The target is the PpiC domain of foldase protein PrsA from Oceanobacillus iheyensis.

Target sequence: NTEIQAQHILLENEEDVAEVQQKIEDGEDFGELAQEYSTDTGSAENGGDLGYFSAGSMVPEFEEAAFSLEAGEISDPVQSTHGTHIIKVND

Starting minibinder: QSFIIESVRRVGKVFTVNVRDLKTNILFPLFIEPDGVRIPATGLFLPSPSAESEEEARRIAEENMEKVKEYLGL

The structures and binding effects described here, however plausible, are computed rather than measured.

## Mutant 1

Should L44->V + L74->I be avoided?

Prediction: No, the pair improves binding.

Neither binder position makes steady contact with the target before or after, so the contacts don't explain the gain. Both swaps join the baseline.

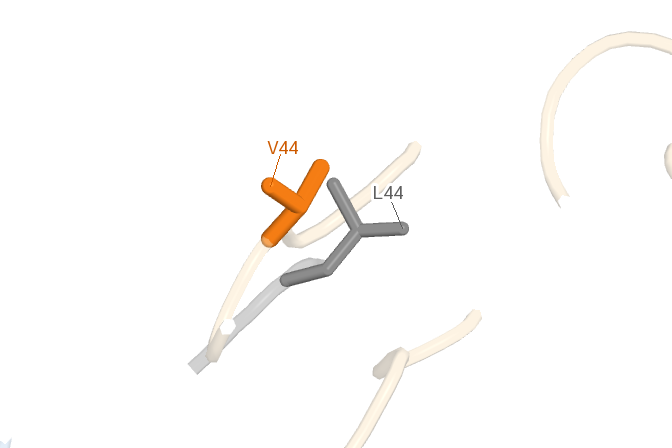
L44->V, with the old side chain gray and the new one orange; target residues, blue in other close-ups, are too distant to draw. Throughout, dashed lines are the polar contacts of just the one model drawn; some don't hold up in repeat predictions, and the text doesn't count them.

## Mutant 2

Is L27->S + G43->Y a gain or a loss for binding?

Prediction: Seemingly a large loss.

Binder L27 rests against target E3 and Y52 while its backbone hydrogen-bonds to target S54. Serine probably gives up that packing, and tyrosine adds bulk where binder G43 grazes target H82. The mutant has no reliable modelled pose, and the baseline stays.

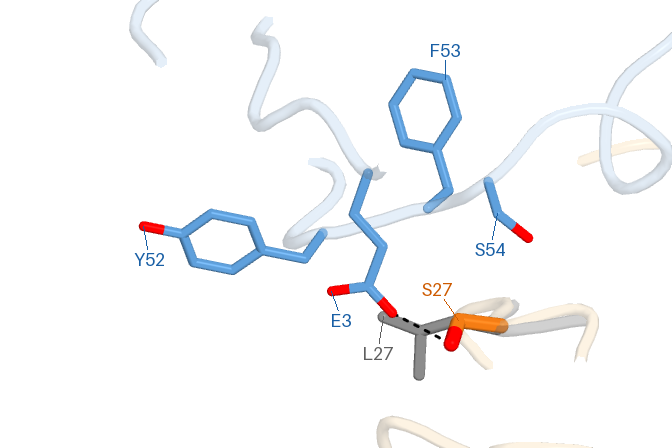
L27->S beside target E3, Y52, F53 and S54.

## Mutant 3

With L27->Q + T42->D in the binder, would the complex be more or less stable?

Prediction: Much less stable.

Glutamine is closer to leucine's size, but its polar tip may suit target Y52 poorly. Aspartate adds a charge where binder T42 brushes target H82. No convincing complex emerges, and neither swap is kept.

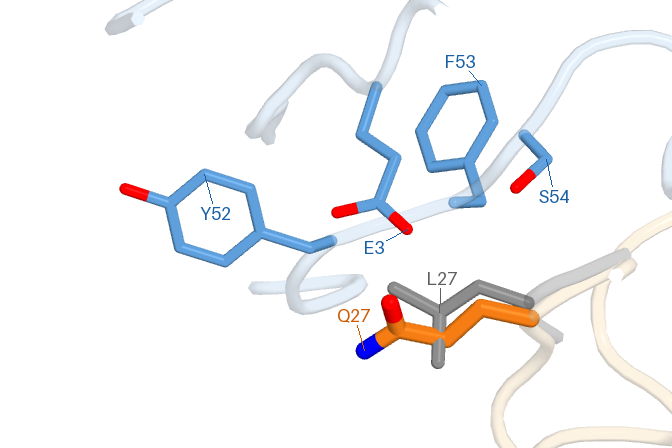
L27->Q beside target E3, Y52, F53 and S54.

## Mutant 4

In what direction, if any, would F28->L + Y71->E move binding?

Prediction: Sharply downward.

Binder F28 only skims target S57, and binder Y71 has no lasting target contact, so the interface explains little. Losing two aromatic rings might disturb the binder's own fold. The pose becomes uncertain, and the baseline holds.

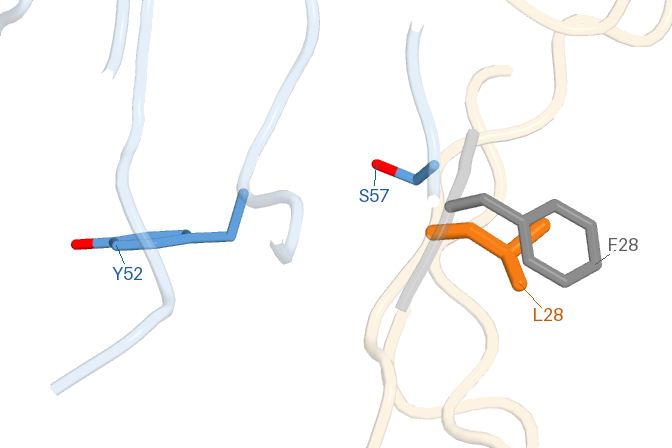
F28->L near target Y52 and S57.

## Mutant 5

Should G12->R + P29->W be avoided?

Prediction: Yes, binding drops steeply.

Binder P29 sits against target M58, where tryptophan may be too bulky. Arginine could in principle pair with target E45, which binder G12 just reaches, but it also restricts the loop. With no dependable pose, both swaps are dropped.

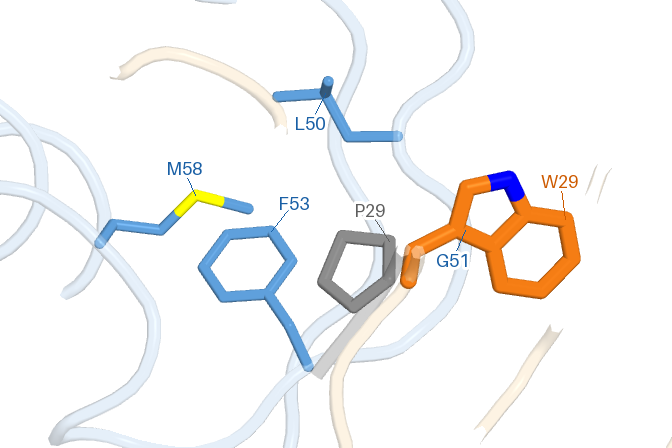
P29->W among target L50, G51, F53 and M58.

## Mutant 6

Would you call F31->N + G43->D a gain or a loss for binding?

Prediction: A heavy loss, it seems.

Binder F31 covers target G42, S43 and L50, a patch that small, polar asparagine probably cannot span. The added charge near target H82 may also matter. The binder can't be placed with confidence, so the baseline stands.

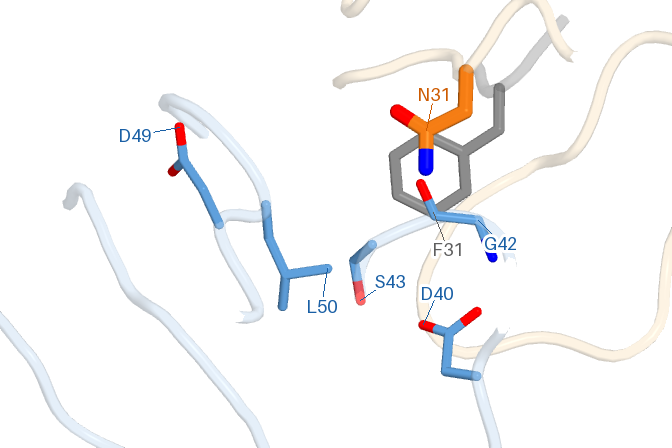
F31->N with target D40, G42, S43, D49 and L50.

## Mutant 7

Would I26->K + F31->E make the complex more or less stable?

Prediction: Far less stable.

Both swaps put charges on packing positions: binder I26 lies against target G56 and S57, and binder F31 against target G42, S43 and L50. Charged groups are costly to pull out of water, which may be why no clear pose survives. Neither is retained.

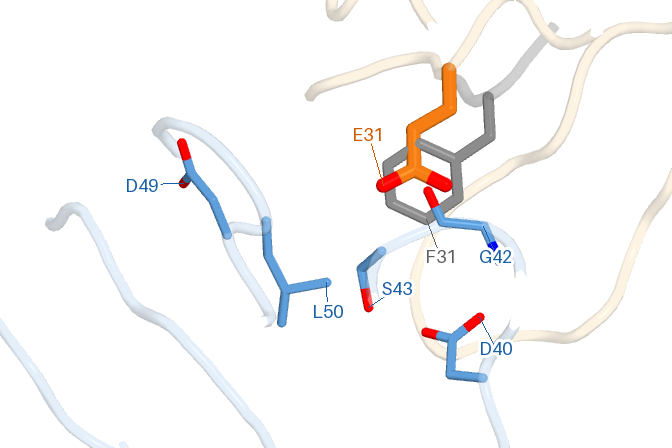
F31->E with target D40, G42, S43, D49 and L50.

## Mutant 8

Which way, if any, would F31->N + T42->P move binding?

Prediction: A long way down.

The binder again loses the ring that meets target L50, while proline stiffens its loop near target H82. The pose is unresolved and the baseline unchanged. Three losses now implicate binder F31, though none tests it alone.

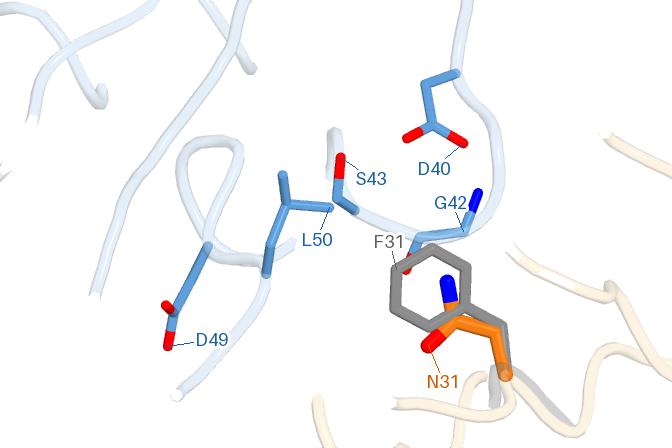
F31->N laid onto the earlier pose, with target D40, G42, S43, D49 and L50.

## Mutant 9

Should we steer clear of V11->I + L27->N?

Prediction: Yes, binding falls sharply.

Binder V11, which leans on target N46, grows by just one carbon. The likelier culprit is the polar replacement for binder L27, echoing the serine and glutamine mutants. There is no trustworthy pose, and both swaps are discarded.

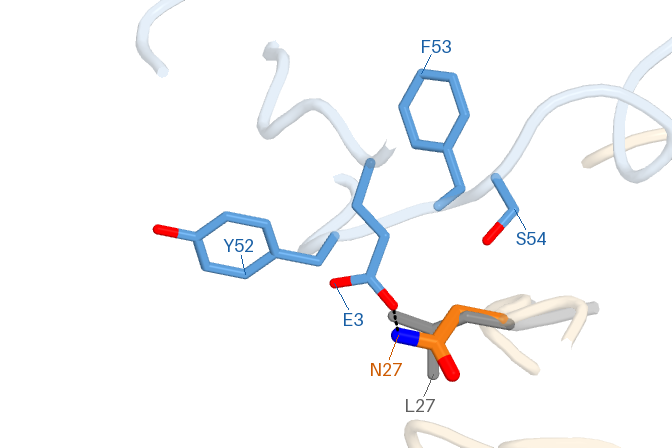
L27->N beside target E3, Y52, F53 and S54.

## Mutant 10

Is T42->G + S53->T a gain or a loss for binding?

Prediction: Seemingly a large gain.

Where binder T42 only brushes target H82, glycine makes a backbone hydrogen bond to target D40. New packing appears too: binder I26 on target S54, binder P40 on target M58, and binder A41 on target H8.

Glycine's flexibility plausibly lets the loop settle closer. Binder position 53 has no steady target contact either way, though its contribution can't be separated. Both swaps enter the baseline.

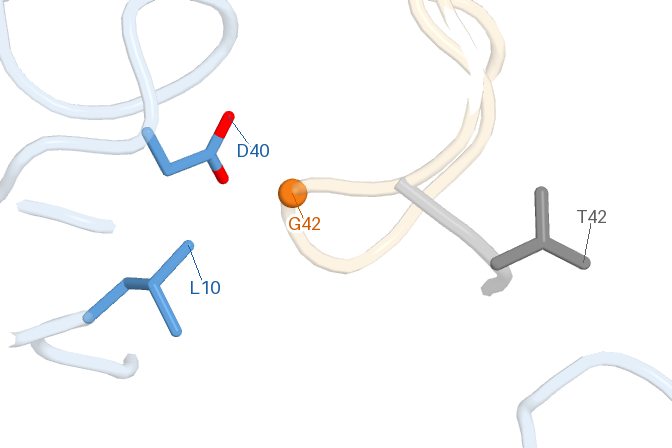
T42->G near target L10 and D40, with the old binder laid onto the new pose.

## Mutant 11

If F28->V + R38->P went in, would the complex be more or less stable?

Prediction: Much less stable.

Binder R38 hydrogen-bonds to target T41. Proline cannot replace that bond and tends to disrupt strands. Valine also removes a binder ring that lightly touches target F53 and S57. No reliable pose results, and the baseline stays.

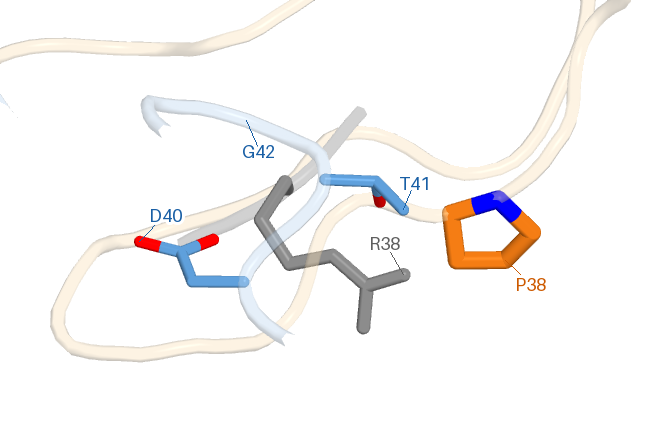
R38->P laid onto the earlier pose, with target D40, T41 and G42.

## Mutant 12

In what direction, if any, would I26->E + R38->H shift binding?

Prediction: Steeply downward.

Binder I26 now lies along target S54, G56 and S57, where a charge may be hard to bury. Histidine may also be too short to reach target T41 as arginine does. The binder's placement becomes doubtful, and the pair is set aside.

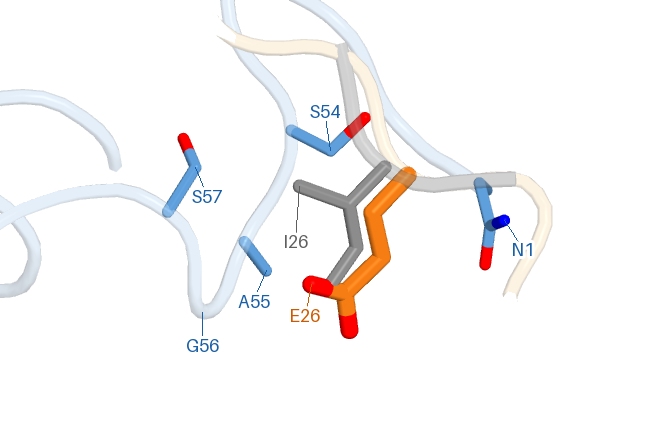
I26->E with target N1, S54, A55, G56 and S57.

## Mutant 13

Should T24->Y + A41->S be avoided?

Prediction: Yes, binding weakens greatly.

Binder A41 nestles among target H8, L50 and F62. Serine keeps only F62 of these, suggesting that a hydroxyl suits this largely nonpolar spot poorly. Its new backbone hydrogen bond to target H82 and binder F28's firmer contact with target S57 apparently don't compensate. Binder position 24 never steadily engages the target. The baseline holds.

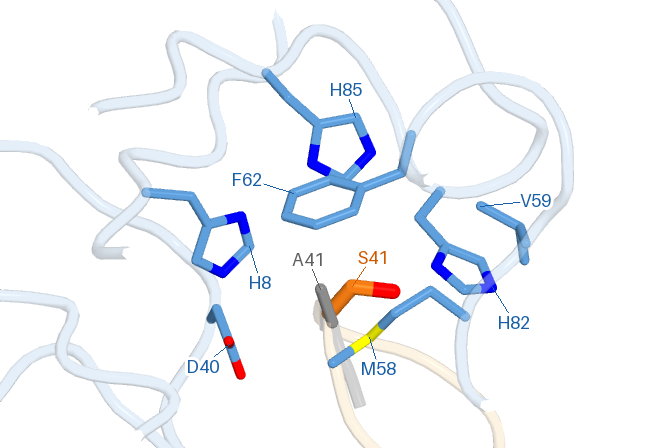
A41->S amid target residues including H8, M58, F62 and H82.

## Mutant 14

Does R20->H + A41->Q look like a gain or a loss for binding?

Prediction: Apparently a major loss.

Histidine forfeits binder R20's salt bridge to target E3. Glutamine contacts target M58 and F62, with a backbone hydrogen bond to H82, but leaves H8 and L50. Binder L27 also comes off target Y52 and F53, hinting at a wider shift. Either swap could be responsible, and neither is kept.

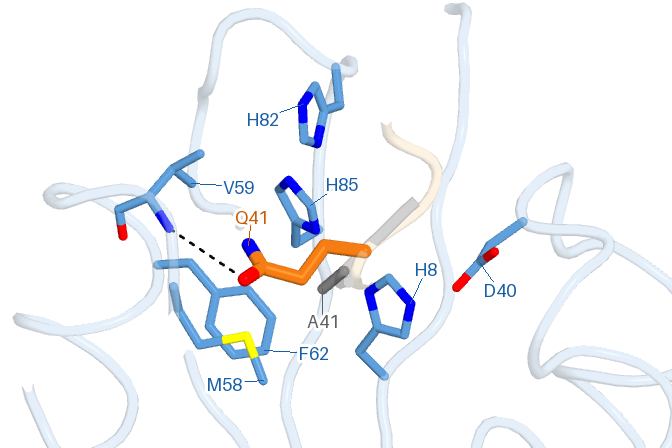
A41->Q amid target residues including H8, M58, F62 and H82.

## Mutant 15

Would A41->G + G42->P in the binder leave the complex more or less stable?

Prediction: Far less stable.

Binder G41 trades alanine's packing for a hydrogen bond between its backbone and that of target V59. Binder P42's backbone bonds to target H82 instead of D40, and binder P40 loses target M58. The new bonds seem a poor exchange for the snug fit, so the baseline stands.

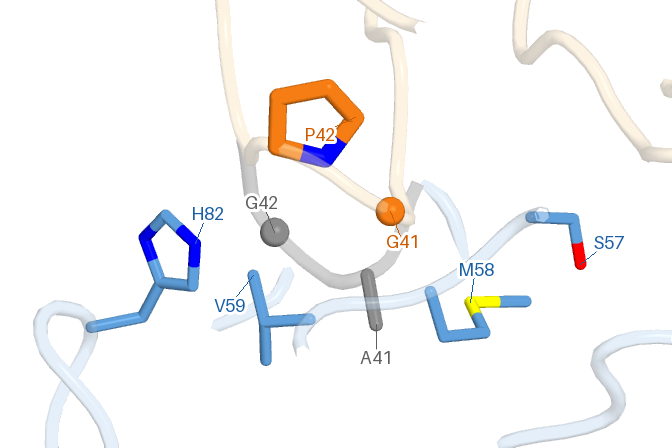
A41->G + G42->P with target S57, M58, V59 and H82, the old binder laid onto the new pose.

## Mutant 16

Which way, if any, would R9->M + L72->Q move binding?

Prediction: Neither way; it stays roughly put.

Methionine gives up binder R9's salt bridge to target D49 and merely grazes target N46. Binder Q72 hydrogen-bonds to target S57's backbone, where leucine only skims G56 and S57. The effects may cancel, or both may be small. The baseline is unchanged.

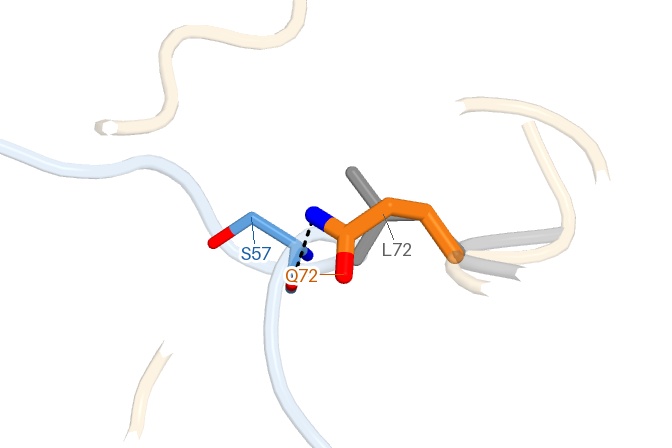
L72->Q beside target S57.

## What this target wants

The best design is mutant 10, carrying L44->V + L74->I + T42->G + S53->T, and it is predicted to bind far better than the start.

Final sequence: QSFIIESVRRVGKVFTVNVRDLKTNILFPLFIEPDGVRIPAGGVFLPSPSAETEEEARRIAEENMEKVKEYLGI

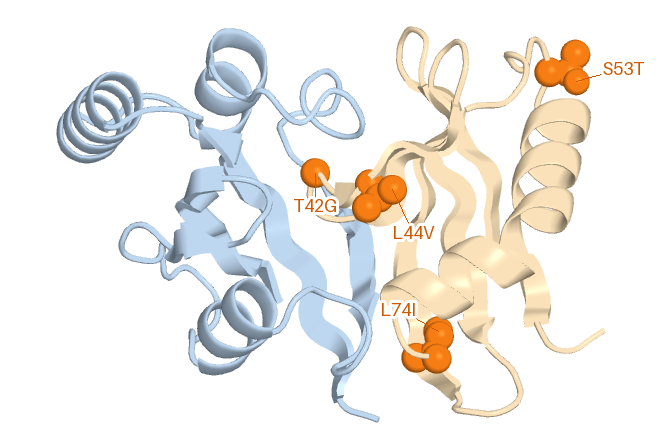
The final complex, with the target pale blue, the binder pale orange and side chains that differ from the start as orange spheres.

The predictions favor a binder strand with nonpolar side chains: I26 against target S54, G56 and S57; L27 against target E3, Y52 and F53, its backbone bonded to S54; compact P29 on target M58; and aromatic F31 on target G42 and L50.

They also favor small residues in and beside the binder's nearby loop: P40 on target M58, A41 tucked against target H8, L50 and F62, and G42 bonding to target D40. Polar links complete the modelled interface, from binder R20 to target E3 and from binder E33 and R38 to target T41. Binder R9's salt bridge looks more negotiable.

Because every swap comes paired, lessons about single positions remain inferences. Still, the predictions argue against polar or charged residues at binder positions 26, 27 and 31, bulk at 29, replacing F28 or R38, and trading A41's methyl group for something smaller or more polar.